The target is a thioredoxin family protein from Actinomycetes, and the sequence shown may be one domain of it. The binder is a nanobody, a single antibody domain that touches its target mainly through three loops, CDR1, CDR2 and CDR3. Every structure and every outcome described here is computed by a prediction model, and nothing has been measured in a laboratory.

Target sequence: MVQVLVLYFASCPNWPEAGRRVRHALDQVGHPETAVTFVPVETDAEAAALGLRGSPTITVDGEDLFPAVLPPAGLSCRIYPTTSGPAGVPDLPDLIAALRERARR

Starting nanobody sequence: QVQLQESGGGLVQAGGSLRLSCAASGTILSKHFVGWYRQAPGKQREWVAGITSLGRTYYADFVKGRFTISRDNAKNTVFLQMNSLKPEDTAVYYCNRPPTDKNPGRAPWGKGTQVTVSS

Backbone model:
Amino acid sequence: MVQVLVLYFASCPNWPEAGRRVRHALDQVGHPETAVTFVPVETDAEAAALGLRGSPTITVDGEDLFPAVLPPAGLSCRIYPTTSGPAGVPDLPDLIAALRERARR
Amino acid sequence: QVQLQESGGGLVQAGGSLRLSCAASGTILSKHFVGWYRQAPGKQREWVAGITSLGRTYYADFVKGRFTISRDNAKNTVFLQMNSLKPEDTAVYYCNRPPTDKNPGRAPWGKGTQVTVSS
């Protein structure tokens, strides 16, 4: 069983879509029972403690799922590189790949 | 119906210790991220500590090693051990389970447990 958090700052609008894509990716990689937990982060101290590196941040077992694109911890809106250009959420294929790579560890 | 009940608060002198408990019915706490929060009069509720379903723990910076969150799965209970208490720790303490995609409502907030630290 894995623990998946979507850490978010409420003023950034992309966390619901991130949750839906993560749900879809978890189902596809064989973790249909794993819940996606939505954790609001409201202060800089919370962001540092919980590892919010721009909203939304997706963690698996406490590690950022996309470590190669880590902005500083903070209450900002996160930008993910995708094949279609910068976006506010990762593409589904990237989520699936990241989750599969995480499972090999 | 999910219900969370906090207990273990009280009046304690600075430097003292208290252990708070969060007992649940209608949900299995070991399957969720569970957080402790506090609210002093006239202030916003602030996050104190969290524990994941896999036992990873997180603490707000102001805790500075004084508090420990833990879980007893057999009792469906989460604890907050508070040591070296300071007057600024005076607040009502709450536990909560955030929403998930499978449980989209946040657990209702309980009544909390009052912690009062005298100087």
């Amino acid at each position: 069983m894995v623990q998946v958090l979507v850490l978010y700052f409420a003023s950034c609008p992309n966390w619901p879509e991130a949750g839906r894509r993560v749900r879809h990716a978890l189902d596809q990689v064989g973790h249909p029972e794993t819940a996606v937990t939505f954790v609001p982060v409201e202060t800089d101290a919370e962001a540092a403690a919980l590892g919010l590196r721009g909203s939304p941040t997706i963690t698996v077992d406490g590690e950022d799922l996309f470590p190669a694109v880590l902005p500083p911890a903070g209450l900002s809106c996160r930008i993910y590189p995708t094949t279609s250009g910068p976006a506010g959420v990762p593409d589904l294929p990237d989520l699936i790949a990241a989750l599969r790579e995480r499972a090999r560890r | 119906q999910v219900q969370l009940q906090e207990s273990g608060g009280g009046l304690v002198q600075a430097g003292g210790s208290l252990r708070l408990s969060c007992a649940a019915s209608g949900t299995i706490l070991s399957k969720h991220f569970v957080g402790w929060y506090r609210q002093a009069p006239g202030k916003q509720r602030e996050w104190v500590a969290g524990i994941t379903s896999l036992g990873r723990t997180y603490y707000a910076d102001f805790v500075k090693g004084r508090f420990t969150i833990s879980r007893d799965n057999a009792k469906n209970t989460v604890f907050l051990q508070m040591n070296s208490l300071k007057p600024e720790d005076t607040a009502v303490y709450y536990c909560n389970r955030p929403p998930t995609d499978k449980n989209p409502g946040r657990a209702p907030w309980g009544k909390g447990t009052q912690v009062t630290v005298s100087s």

Residues are numbered sequentially along each chain, not by an antibody numbering scheme.

The site on the target mixes several kinds of surface. L5 and V39 on strands and L50 on a helix form a greasy patch. Beside it runs the stretch from P32 to P40, which offers backbone groups for hydrogen bonds, with the positively charged R23 nearby. At another edge lie M1, Q3, D61 and G62, which are more polar overall.

In the starting pose, the nanobody's F33 in CDR1 sits on the greasy patch, and framework residue W47 and CDR2 residue Y58 add contacts around L50. The rest of the CDR2 contacts, from T52 to R56, face Q3, its neighbor V2, and G62. CDR3, from P98 to K102, lies along the target's P32 to F38 stretch. Each step below tests one mutation against the parent sequence, the best design so far.

The first step is D101E, in CDR3. It comes out far behind the parent sequence in the prediction. In the parent, D101 forms a salt bridge with the target's R23 and hydrogen bonds to the backbone of V36 through both its own backbone and its side chain. The model finds no reliable placement for the E101 variant, so there are no new contacts to compare. Glutamate keeps the negative charge but is longer, so the likely problem is size. The parent is unchanged.

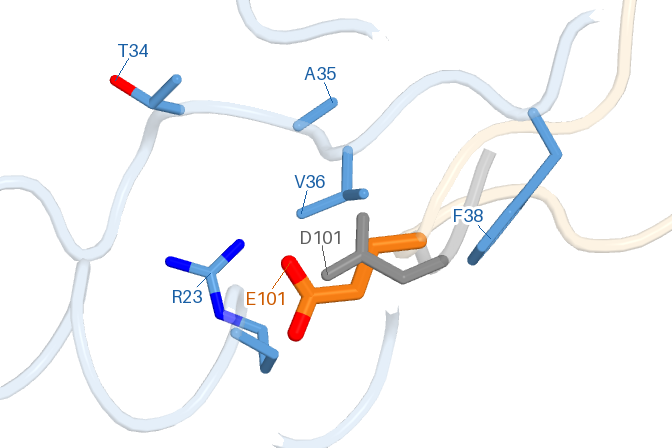
D101E laid onto the parent's pose, with the old side chain in gray, the new one in orange and target residues including R23, V36 and F38 in blue. These views use one predicted model apiece and draw its polar contacts as dashes; the text follows the consensus of the predictions, so the two can differ.

Next comes F33K, in CDR1. This mutation also falls far behind in the prediction. F33 rests against the target's L5, V39 and L50, all greasy side chains. With lysine there, the model no longer settles on a trustworthy pose. A positive charge is probably a poor match for such an oily patch. The parent stays in place.

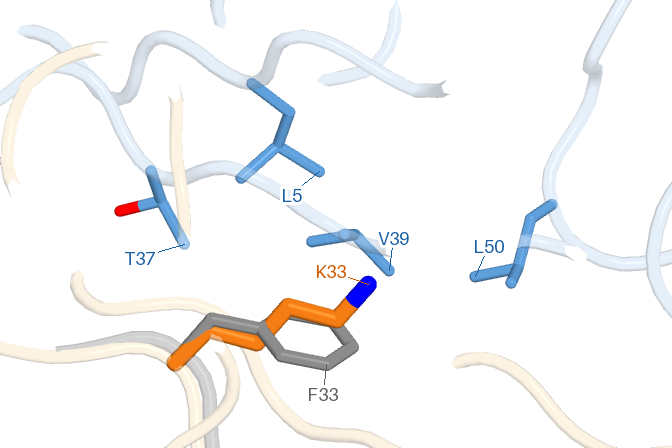
F33K laid onto the parent's pose, with target residues L5, T37, V39 and L50.

The step after that is Y58M, in CDR2. It comes out level with the parent in the prediction, so the parent is kept. Y58 touches the target's L50, and M58 does the same. The only other change is that the binder's L54 loses its contact with Q3. Methionine is also largely nonpolar, which may be why it can stand in for tyrosine against a leucine.

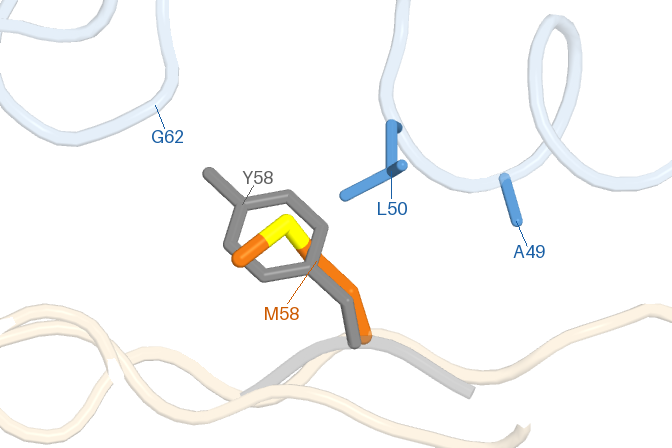
Y58M beside target residues A49, L50 and G62.

R56N, also in CDR2, follows. It comes out behind in the prediction. R56 lies against the target's G62; N56 gives up that contact and instead uses its side chain to hydrogen bond to the backbone of D61. Asparagine is much shorter than arginine, and the new bond apparently doesn't make up for the lost reach. The parent carries on.

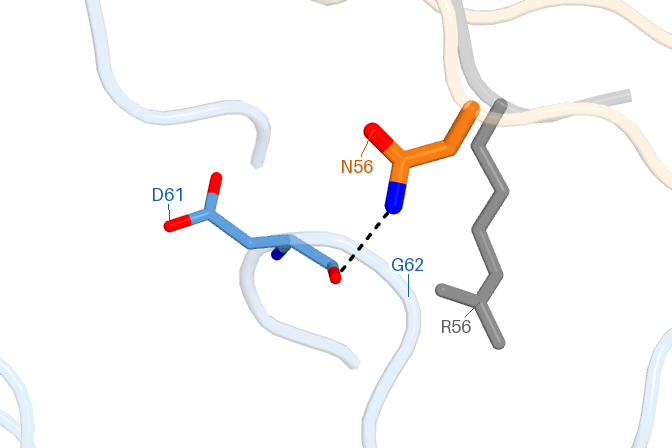
R56N beside target residues D61 and G62.

The same position is then given a large aromatic side chain, R56W. The prediction places it far behind. The contact between R56 and G62 has no counterpart to compare, because the model can't place the W56 variant with any certainty. The bulk of tryptophan may be hard to fit here. The parent sequence doesn't change.

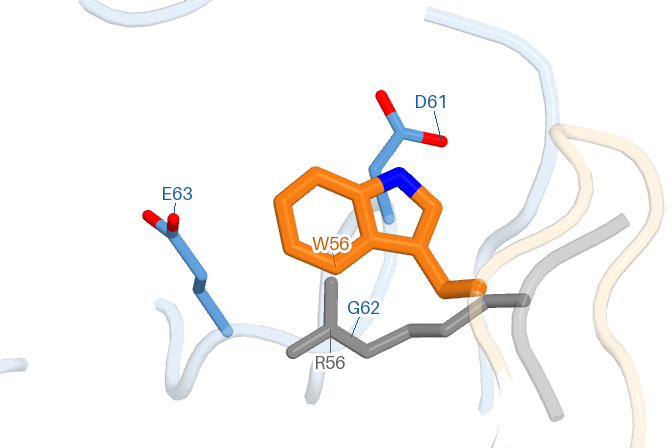
R56W near target residues D61, G62 and E63.

D101Y returns to CDR3, and it ends up far behind in the prediction. Tyrosine has no negative charge to pair with the target's R23, and it is far larger than the aspartate whose side chain also bonds to the backbone of V36. No dependable pose emerges. The loss of charge and the added size could each contribute. The parent remains D101.

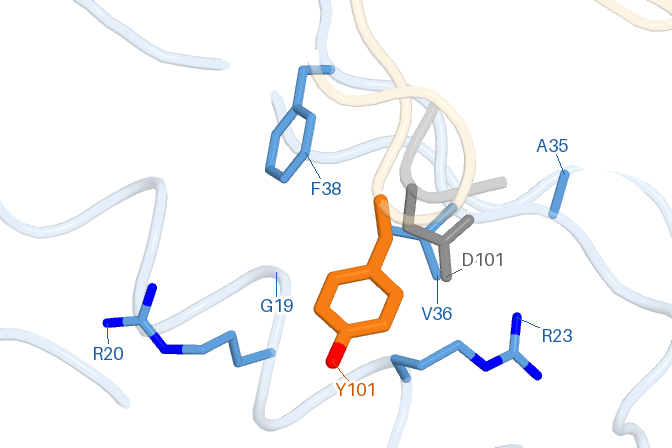
D101Y near target residues including R20, R23, V36 and F38.

At the CDR1 position, the next mutation is F33H. It comes out behind in the prediction, though not by the wide margin seen with lysine. Histidine keeps an aromatic ring but is more polar than phenylalanine, which probably suits L5, V39 and L50 less well. The model is unsure of the pose, so the fate of those contacts is unknown. F33 stays.

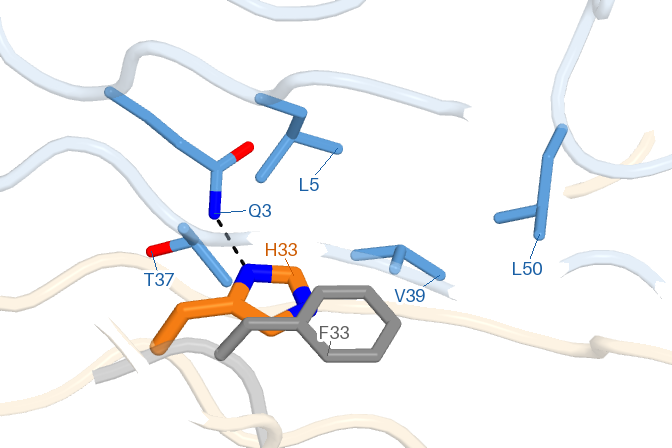
F33H near target residues L5, V39 and L50.

T100Y changes the middle of CDR3, and the prediction puts it behind. T100 touches the target's A35, V36 and T37, while Y100 keeps only T37. Its neighbors shift too: D101 gains a contact with A35, but K102 loses its contacts with E33 and A35. Tyrosine's size probably disturbs a closely packed stretch. The parent is retained.

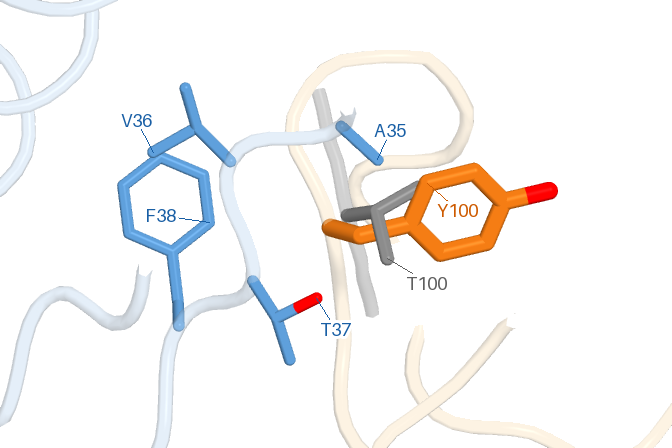
T100Y beside target residues A35, V36, T37 and F38.

F33V is the next step, and it too comes out behind in the prediction. Valine is as greasy as this patch would seem to want, but it is much smaller than phenylalanine and has no ring. It likely fills less of the space between L5, V39 and L50, although the model gives no firm pose to confirm this. The parent holds.

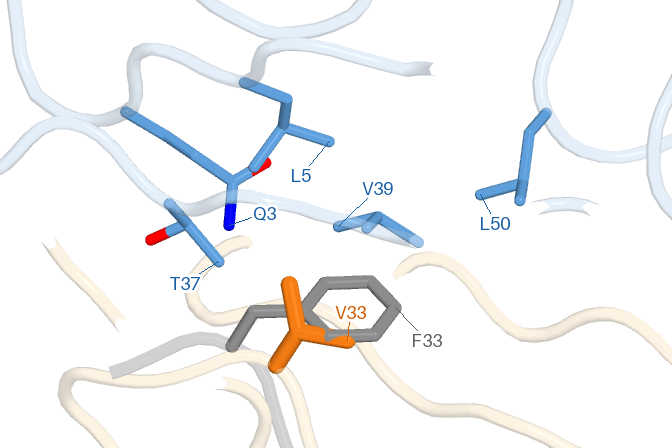
F33V near target residues L5, V39 and L50.

K102D reverses a charge at the far end of the CDR3 contacts, and it comes out behind in the prediction. K102 sits close to the target's R23, a pairing of like charges that might look like a flaw. Yet its side chain also hydrogen bonds to the backbone of P32 and lies against E33 and A35. D102 keeps only a slight touch on A35, while L54 picks up a contact with M1. The shorter aspartate presumably can't replace what lysine's length provides. K102 is kept.

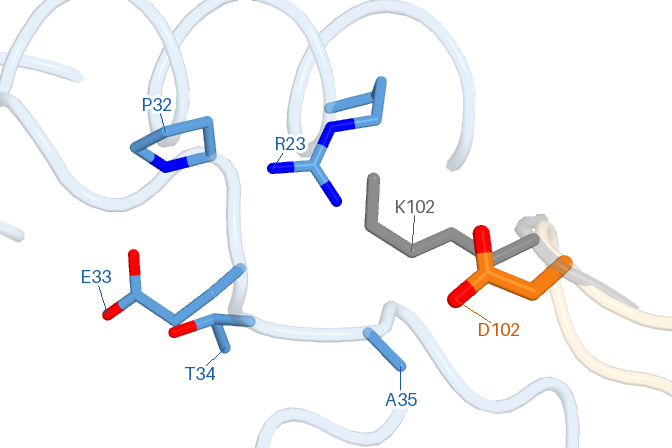
K102D beside target residues R23, P32, E33 and A35.

D101F follows, and it lands far behind in the prediction. Phenylalanine can neither form the salt bridge with the target's R23 nor offer a side-chain hydrogen bond to the backbone of V36. As with tyrosine, the model has no reliable pose to show. The missing charge is a likely part of the cause. The parent is the same as before.

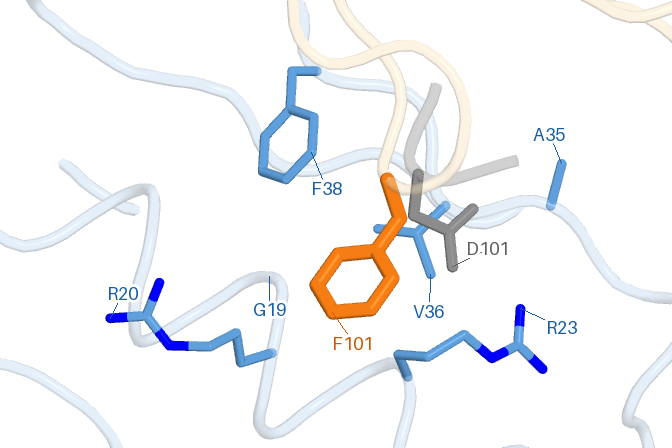
D101F near target residues including R23, V36 and F38.

L54N turns to CDR2. It comes out ahead in the prediction and becomes the new parent sequence. L54 lies against the target's V2 and Q3; N54 drops both contacts and forms a hydrogen bond to D61. A polar side chain probably suits this polar edge of the site better than a greasy one.

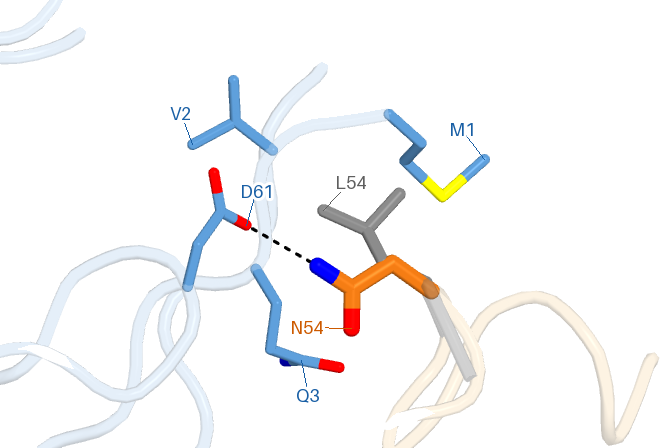
L54N beside target residues M1, V2, Q3 and D61.

With N54 in the parent, the next step is K102P. It falls far behind in the prediction. Proline has no charge and no side-chain group for hydrogen bonding, so it can't reproduce K102's bond to the backbone of P32. It is also rigid, which may upset the loop, and the model finds no convincing pose. The parent keeps K102.

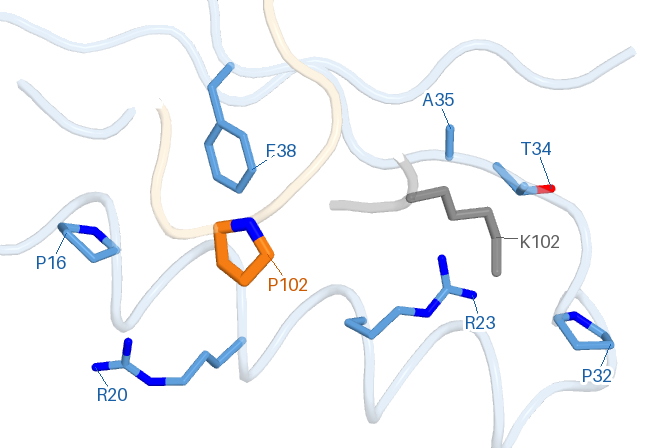
K102P laid onto the parent's pose, with target residues including R23, P32 and A35.

F33P brings proline to CDR1, and again the result is far behind in the prediction. Proline is small and rigid and lacks the aromatic ring that F33 lays against L5, V39 and L50. It probably covers the patch poorly, but with no settled pose this can't be checked. The parent stands.

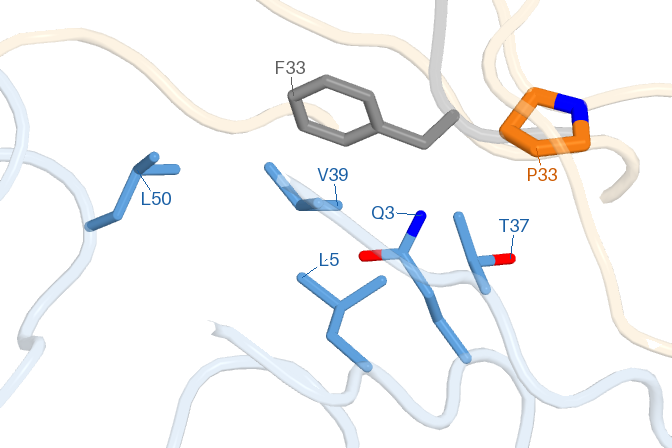
F33P near target residues L5, V39 and L50.

In CDR3, T100V is tried next. It comes out behind in the prediction. In the current parent, T100 touches the target's A35 and T37; V100 keeps T37 and loses A35, while D101 gains a contact with F38. Valine is close to threonine in size but lacks its hydroxyl group, so some polarity may be useful here, although the model shows no hydrogen bond from T100 to the target. The parent is not replaced.

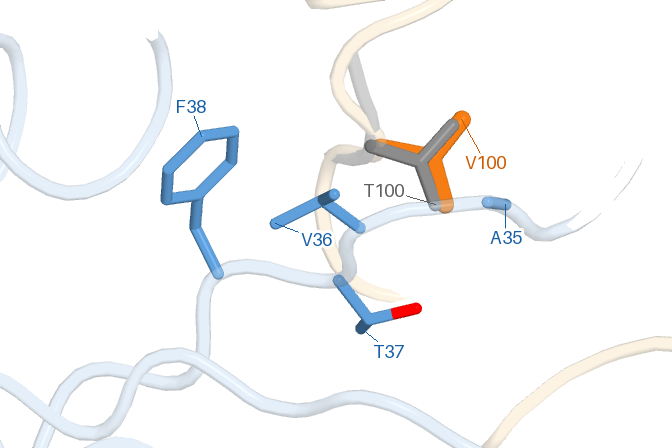
T100V beside target residues A35, V36, T37 and F38.

F33R puts another positive charge in CDR1, and it comes out far behind in the prediction. As with lysine, the charge is a probable mismatch for L5, V39 and L50, and the model can't settle on a pose. The parent keeps its phenylalanine.

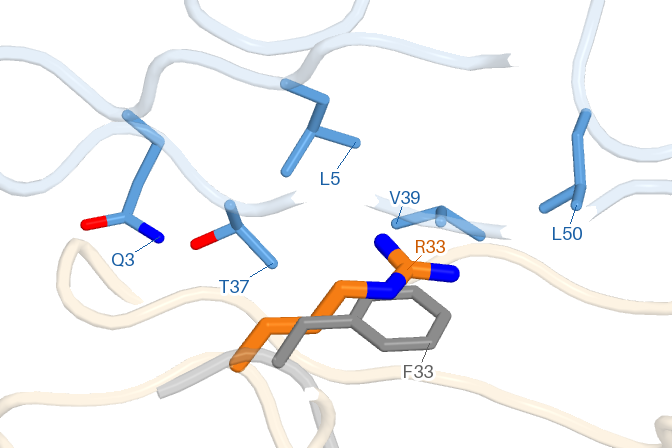
F33R near target residues L5, V39 and L50.

R56I revisits CDR2. It comes out ahead in the prediction, and I56 joins N54 in the parent sequence. In the previous parent, R56 uses its side chain to hydrogen bond to the backbone of D61 and lies against D61 and G62. I56 keeps only the contact with D61. By contacts alone this looks like a loss, so they don't explain the gain.

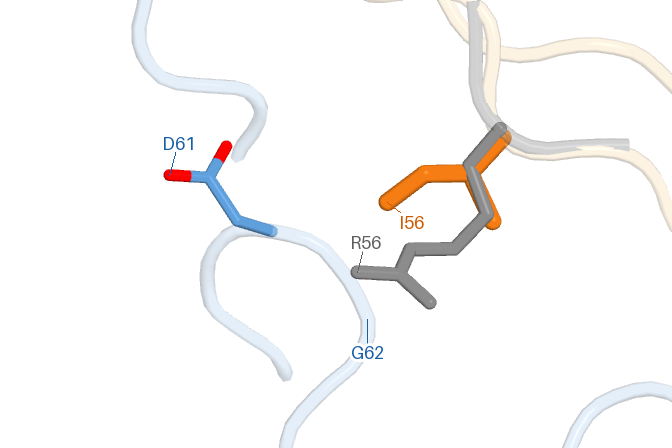
R56I beside target residues D61 and G62.

P98L, at the start of the CDR3 contacts, is the next mutation. It comes out far ahead in the prediction and is carried forward. P98 touches the target's T37, whereas L98 reaches V39 and P40. Elsewhere, N54 gains a contact with Q3 and a side-chain hydrogen bond to the backbone of M1, while F33 loses L5 and V39 but still touches L50. Leucine's larger greasy side chain probably suits V39 and P40, though the shifts elsewhere may contribute too.

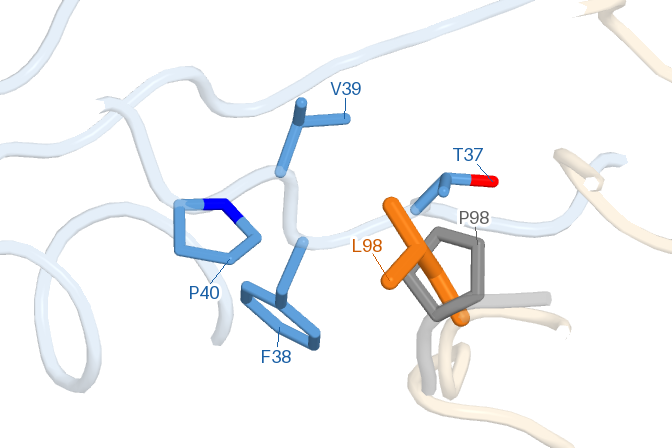
P98L beside target residues T37, F38, V39 and P40.

The last step is N54R, in CDR2. It comes out level with the parent in the prediction, so N54 stays. N54 already touches Q3 and hydrogen bonds to D61 and to the backbone of M1. R54 keeps the M1 bond, replaces the D61 bond with a salt bridge, and adds a contact with V2 and a backbone hydrogen bond to Q3. T52 gains a hydrogen bond to Q3 as well. The longer list of contacts brings no predicted gain, and nothing in the pose says why.

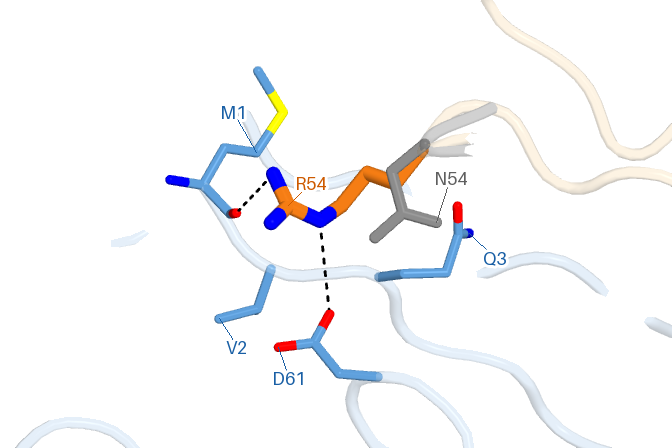
N54R beside target residues M1, V2, Q3 and D61.

The best design overall is therefore the parent from the P98L step, which carries L54N, R56I and P98L and is predicted to be far ahead of the starting nanobody.

Final nanobody sequence: QVQLQESGGGLVQAGGSLRLSCAASGTILSKHFVGWYRQAPGKQREWVAGITSNGITYYADFVKGRFTISRDNAKNTVFLQMNSLKPEDTAVYYCNRLPTDKNPGRAPWGKGTQVTVSS

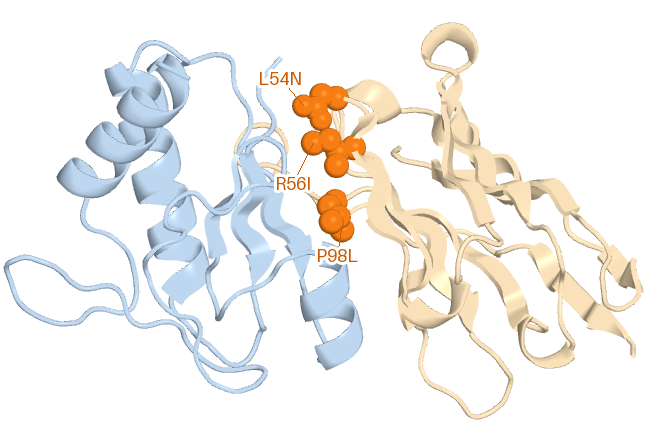
The whole final complex, with the target in pale blue, the nanobody in pale orange and the side chains that differ from the start as orange spheres.

Taken together, the predictions favor a binder that matches each part of this site with its own kind of side chain. Against the greasy patch of L5, V39 and L50, position 33 favors phenylalanine. Charged lysine and arginine and rigid proline fall far behind, and histidine and valine also lose ground, so being aromatic or greasy alone isn't enough. In the final pose F33 touches only L50, as L98 has taken up V39. Position 58, also against L50, is more tolerant, since methionine matches tyrosine.

Position 101 is the strictest tested. Aspartate pairs with R23 and bonds to the backbone of V36, and neither a longer acid nor a large aromatic replaces it. Position 102 favors lysine, whose reach to P32, E33 and A35 seems to matter more than its closeness to R23. At position 100, threonine is favored over both a bulky tyrosine and a similarly sized valine.

The predicted gains come from three places. Position 98 favors a greasy leucine over proline, though no other residue is tried there. Position 54, near M1, Q3 and D61, favors polar asparagine over leucine, and arginine does equally well. Position 56 favors isoleucine over arginine, for reasons the contacts don't reveal; asparagine and tryptophan fall behind there, but both are tested before N54 is in place. What to avoid, on these predictions, is charge on the greasy patch, any change to D101, proline at positions 33 and 102, and the assumption that more contacts mean a better design.